# Side-chain substitutions in a minibinder against a RelE/ParE family toxin

The target was a RelE/ParE family toxin from a type II toxin-antitoxin system of Actinomycetes, possibly a single domain of the protein. Its binding site combined a helical surface rich in arginine and lysine with neighbouring strands and loops.

Target sequence: MSWAVRYAPRAAKALRKLDKPVARRVTDAMHRLAEREDPASACKALSGPLVGMWRLRVGDYRVIMDIRRSELIIIALDVGHRSTAYDD

Starting sequence of the 88-residue binder: GPPEKPPEEMTPEERAEKYGYPKDPELQRLVMESGDKILMLWEKLNLSDKVFKKWIKALDRPDFTIEEAKKLLAEVEEVEEEAKKAAQ

A model of the two together, with the target as the first chain:
């Protein structure tokens, strides 16, 4: 069973600010994530203000996402560089 | 914490409100589908930054309606078809 990947406007805006080859690495990683039977198993569950969301690491970038199992949809909510956000 | 999900999970509506995407399921679907196509066009099919910004700004409006979303998705799909044809 395959998952659909969607990008919220904030995530799409963040990806546009990157060089295209870098953005492609992120979107390719998202597509590979969607090929997994359980995408969340490859992600870190977030806590605090982002409880209920998930993080995927892609090189120096982090993708924050909503993983909706009942709809088989992964929604990228935001993308940030490890130096400015979303890193432990 | 426990090995399972938090005791109280957010409804799809609550998640939409917290993370800034549309609460209405039909609008949410249209906005997210449009965003995905716009990003793909920018990344792989040379959509201009100007058109990208115009469309993403429209999708991000808090007062964006289902009718506006259907019209925008149709516009995106038309450009997508033309771009794919030109790329062959």

All structures and binding effects described here were computed, and none was measured. In the starting model, binder helix 1 and the following loop lay against target M53 and L77, helix 2 ran from the strands to the helical surface, and helix 3 covered target P9, K13 and R16. Each trial was compared with the parent sequence, meaning the best design up to that point.

## The loop after helix 1 and the strand-facing side of helix 2

In trial 1, Y21N+I56F gave a much lower predicted affinity. Binder Y21 had hydrogen-bonded to target D66 and rested against L77, while I56 in helix 3 had contacted target P9 and K13. The variant could not be placed reliably, and the effects of the two substitutions could not be separated.

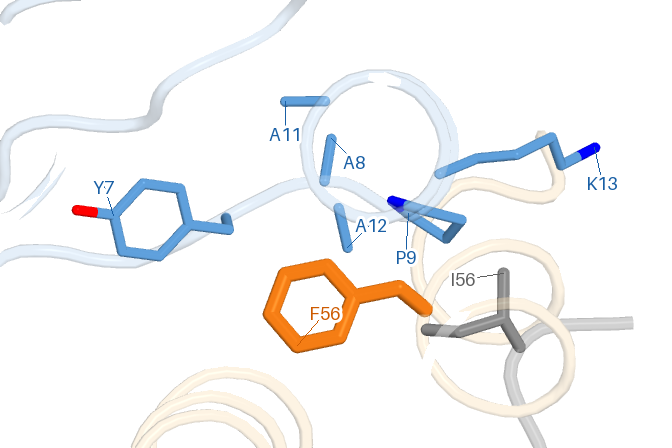
I56F laid onto the parent pose near target P9 and K13, with the old side chain gray, the new one orange and target residues blue. Dashes in these pictures mark polar contacts in a single prediction; the description keeps to bonds found in a majority of the models.

Trial 2, D36W in helix 2, was strongly disfavored by the calculation. The aspartate had only grazed target V5, R6 and Y7. No dependable complex emerged with tryptophan, whose bulky double ring may have fitted poorly against this strand.

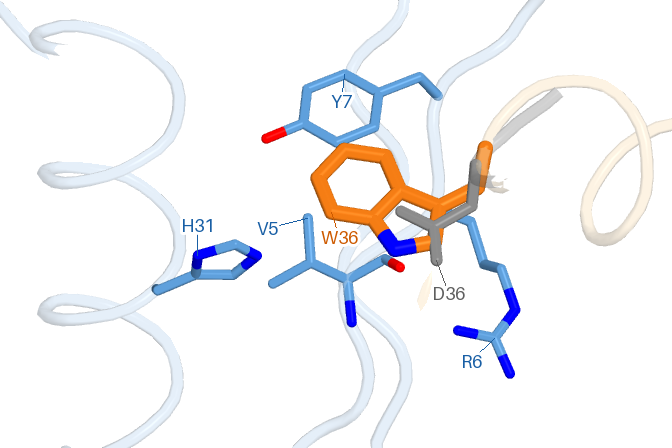
D36W laid onto the parent pose beside target V5, R6, Y7 and H31.

With Y21K in trial 3, the modelled interaction became much weaker. The binder's position was uncertain, although lysine could in principle have paired with target D66. This suggested that a complementary charge was no replacement for the aromatic ring against target L77.

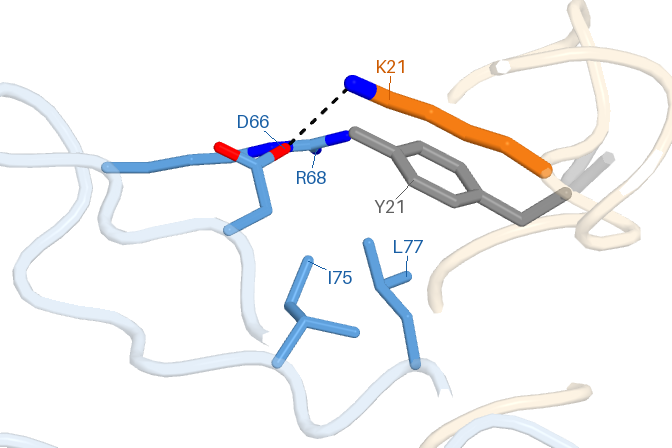
Y21K with target D66, R68, I75 and L77.

## Helices 2 and 3 on the target's helical surface

Trial 4 introduced D60E in helix 3, and predicted affinity was higher. Glutamate kept the salt bridge to target K13 and added packing against P9 and K13, plausibly through its extra methylene group. Binder D36 also gained contact with target Y7. D60E was carried forward.

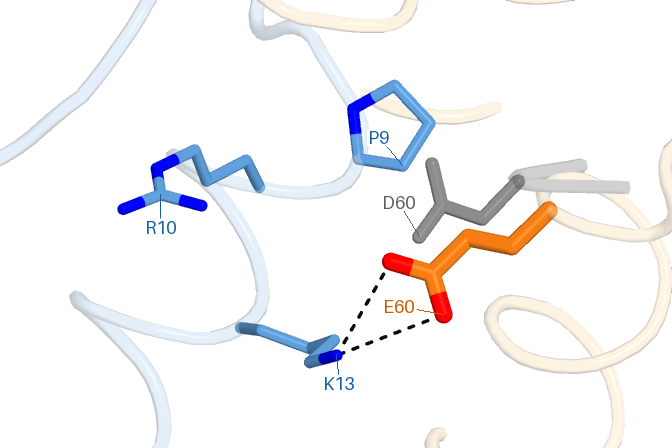
D60E with target P9, R10 and K13.

The calculation strongly disfavored A16Q+L39G in trial 5. Binder A16 in helix 1 had made no persistent contact, whereas L39 in helix 2 had sat against target Y7 and L15. No reliable pose was obtained. Glycine removes hydrophobic surface and tends to destabilize helices, but neither substitution was tested alone.

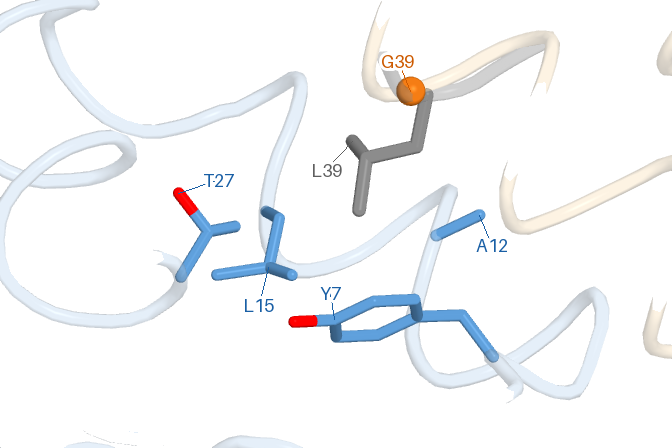
L39G laid onto the parent pose near target Y7, A12, L15 and T27.

E43D, in helix 2, lowered predicted affinity in trial 6. Glutamate had packed against target R24 and T27, hydrogen-bonding to T27 and the R24 backbone, with the like charge of target D28 nearby. Aspartate made a backbone hydrogen bond and a salt bridge with R24 but no longer reached T27, and binder Y19 lost target L50. A carboxylate held closer to the helix may have been harder to accommodate.

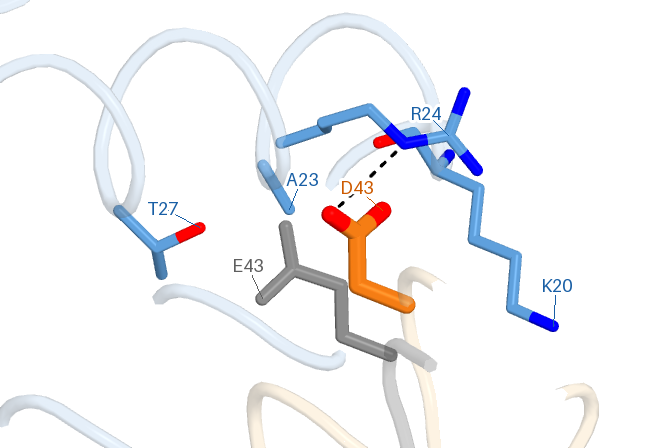
E43D with target K20, A23, R24 and T27.

Trial 7 combined E33W+E43Y, and the modelled interaction weakened. In helix 2, W33 lay against target R6, which glutamate had scarcely reached. Y43 contacted target R24 but lost the hydrogen bonds, and binder I56 and E60 lost their packing against target K13. The two large rings may have shifted the binder.

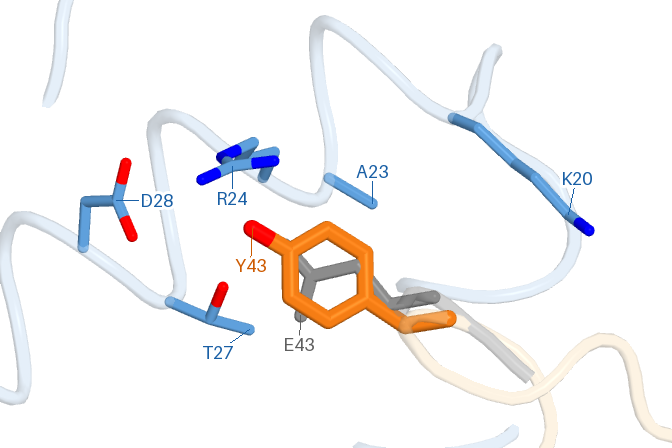
E43Y with target R24, T27 and D28.

## The N-terminal loop

In trial 8, E8K produced a much higher predicted affinity and entered the parent sequence. Both residues only brushed the target loop at G48 and P49, with lysine also approaching V51. Elsewhere, binder L39 gained contact with target A12, and E60 lost its packing against target K13. These small changes did not explain so large an effect.

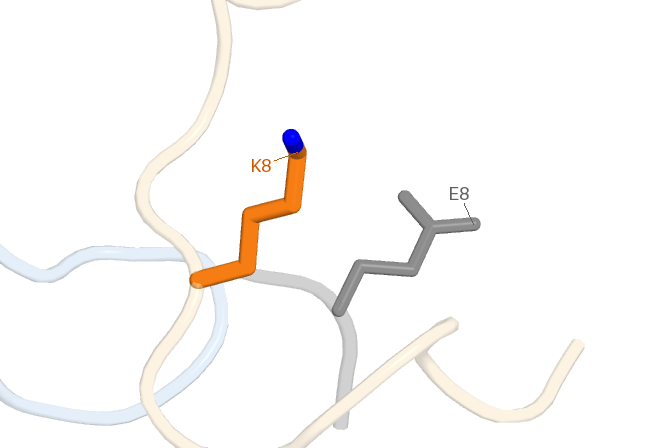
E8K with the old binder laid onto the new pose and no target residue close enough to be drawn.

## Contacts around target K13, K20 and T27

M40R was disfavored by the calculation in trial 9. This helix 2 methionine had rested on target T27, whereas arginine made only a glancing contact with target V5, and binder E9 lost target V51. An uncharged side chain appeared better suited to this patch.

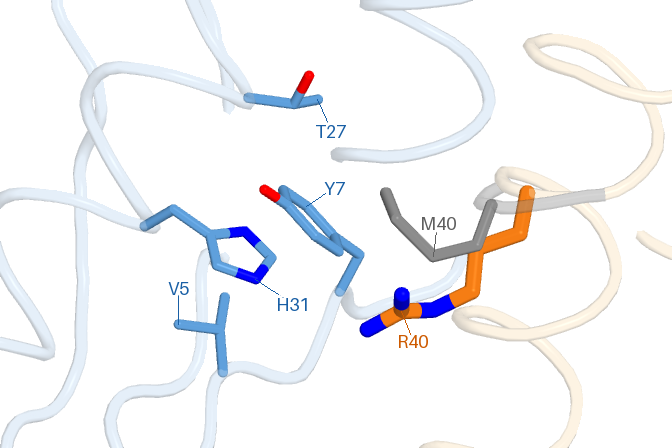
M40R with target V5, Y7, T27 and H31.

Trial 10 tested W42Y, and predicted affinity fell sharply. From helix 2, tryptophan had spanned target R16, K20 and A23, with a backbone hydrogen bond to K20. The tyrosine variant had no trustworthy pose, perhaps because a single ring covered too little of the alanine and the aliphatic stems of the basic residues.

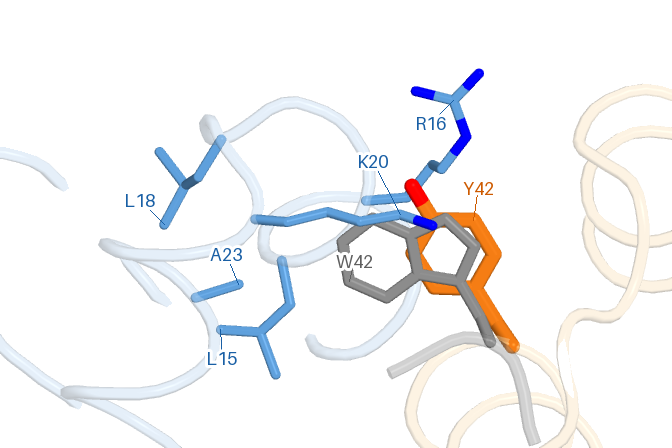
W42Y with target L15, R16, K20 and A23.

The reversion E60D in trial 11 made the modelled interaction much weaker. Glutamate had formed a salt bridge with target K13, but in this background aspartate held no lasting contact. As in trial 4, the reach of the acidic side chain seemed to matter.

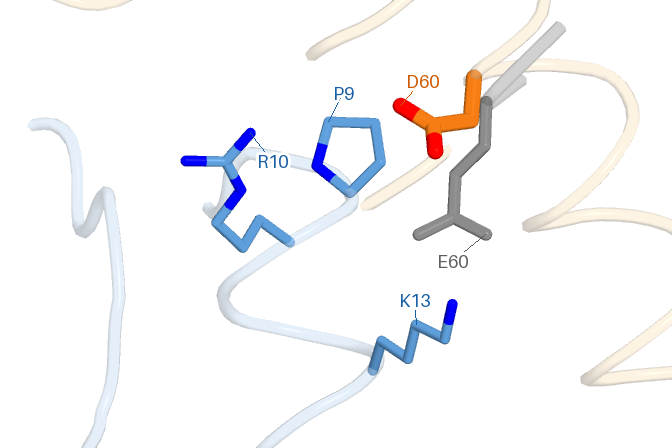
E60D with target P9, R10 and K13.

## The target strands and the margins of the site

D36Y was favored by the calculation in trial 12. Aspartate had by then been in contact with target R6 and Y7. Tyrosine lay against target V5, Y7 and H31 and hydrogen-bonded to H31. Binder M32 also gained a backbone-to-backbone hydrogen bond with target Y7, and E33 settled against target R6. A ring smaller than tryptophan's, tipped with a hydroxyl, apparently suited this site, and Y36 was retained.

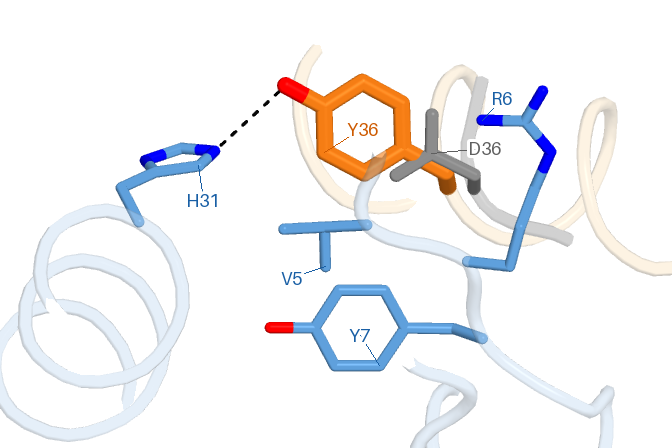
D36Y with target V5, R6, Y7 and H31.

For K8E+E60Q in trial 13, predicted affinity was much lower. The pair removed the lysine near target G48, P49 and V51 together with the charge that had paired with target K13. No reliable complex was obtained, and the loss could not be apportioned.

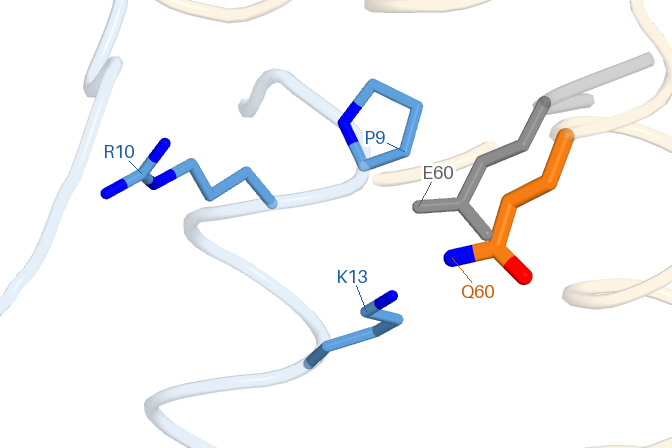
E60Q laid onto the parent pose near target P9, R10 and K13.

Trial 14, Y21A, greatly weakened the modelled interaction. Alanine lacked the ring that had covered target L77, and the binder's placement became uncertain. Together with trial 3, this pointed to the tyrosine as an anchor for the loop.

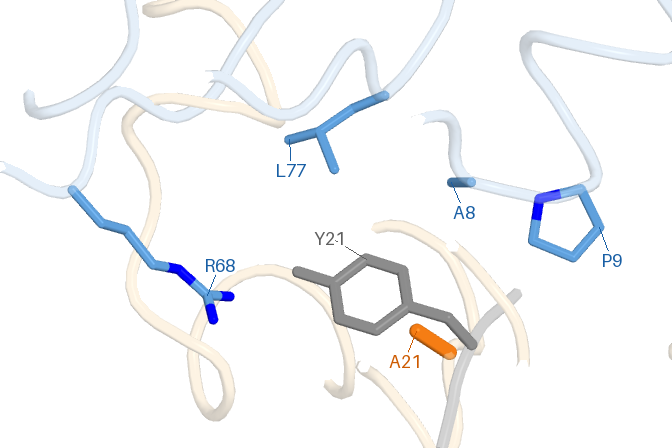
Y21A laid onto the parent pose near target R68 and L77.

## Helix 2 opposite target R24 and R6

In trial 15, E43W was strongly disfavored. Glutamate had packed against and hydrogen-bonded to target R24 and T27, and had formed a salt bridge with R24. Tryptophan yielded no dependable pose and was possibly too large for the space between the helices.

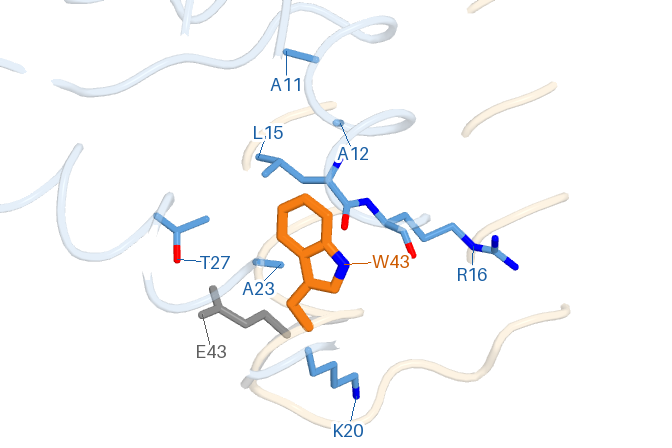
E43W laid onto the parent pose near target K20, A23 and T27.

K8E+E43A left predicted affinity essentially unchanged in trial 16. Binder E8 only skimmed target G48 and P49, and A43 kept just the backbone hydrogen bond to target R24. Binder R15 lost its salt bridge to target D66, and K53 its packing against target R16. Alanine may have offset the loss of K8 by removing a negative charge near target D28, although this was not isolated. The parent sequence was kept.

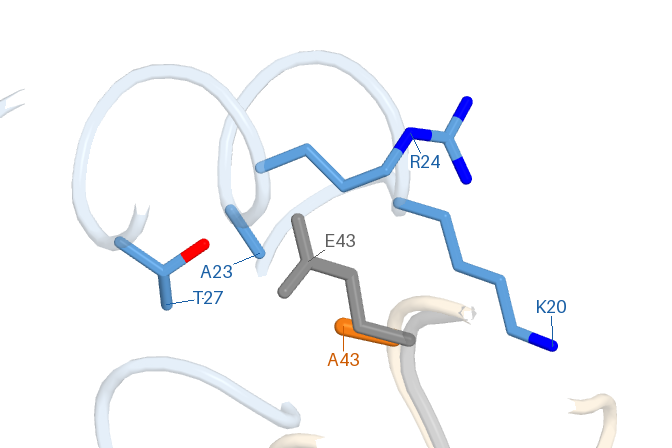
E43A with target K20, A23, R24 and T27.

Trial 17 paired E33R+E43A, and the modelled interaction became stronger. Binder R33 lay against target R6, as glutamate had, despite now sharing its charge. A43 again kept only the backbone hydrogen bond to target R24, and binder K53 lost its packing against target R16. Relief of repulsion from target D28 was plausible, but the contacts did not establish which substitution helped. Both were carried forward.

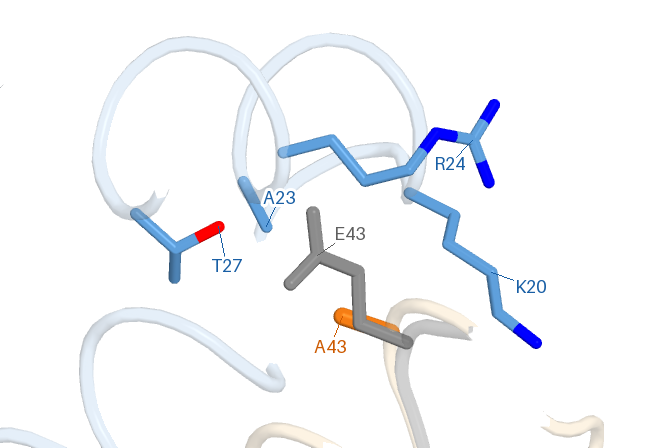
E43A beside target K20, A23, R24 and T27.

## The interface as a whole

The best design was that of trial 17. It differed from the start by E8K+E33R+D36Y+E43A+D60E, had a much higher predicted affinity, and was modelled with a confident interface.

Final sequence: GPPEKPPKEMTPEERAEKYGYPKDPELQRLVMRSGYKILMLWAKLNLSDKVFKKWIKALERPDFTIEEAKKLLAEVEEVEEEAKKAAQ

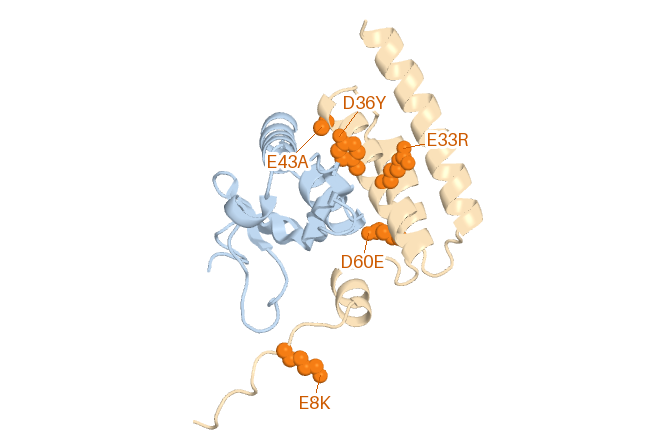
The final complex, with the target pale blue, the binder pale orange and side chains that differ from the start as orange spheres.

The predictions favored a binder anchored by aromatic side chains: Y21 against target L77, Y36 against target V5, Y7 and H31, and W42 across target R16, K20 and A23. Hydrophobic L39 and M40 filled the middle of helix 2, although the evidence for L39 came from a double substitution. At the margins, the calculation preferred glutamate at binder position 60, long enough to reach target K13, and lysine at position 8, for reasons the contacts left open.

Binder position 43 accepted alanine in paired substitutions, so its salt bridge appeared dispensable, whereas variants with aspartate or an aromatic ring there were disfavored. The predictions also argued against replacing Y21, shrinking W42 or E60, and placing tryptophan at position 36 or arginine at position 40. Although the site was rich in basic residues, the calculation appeared to favor local fit over additional negative charge.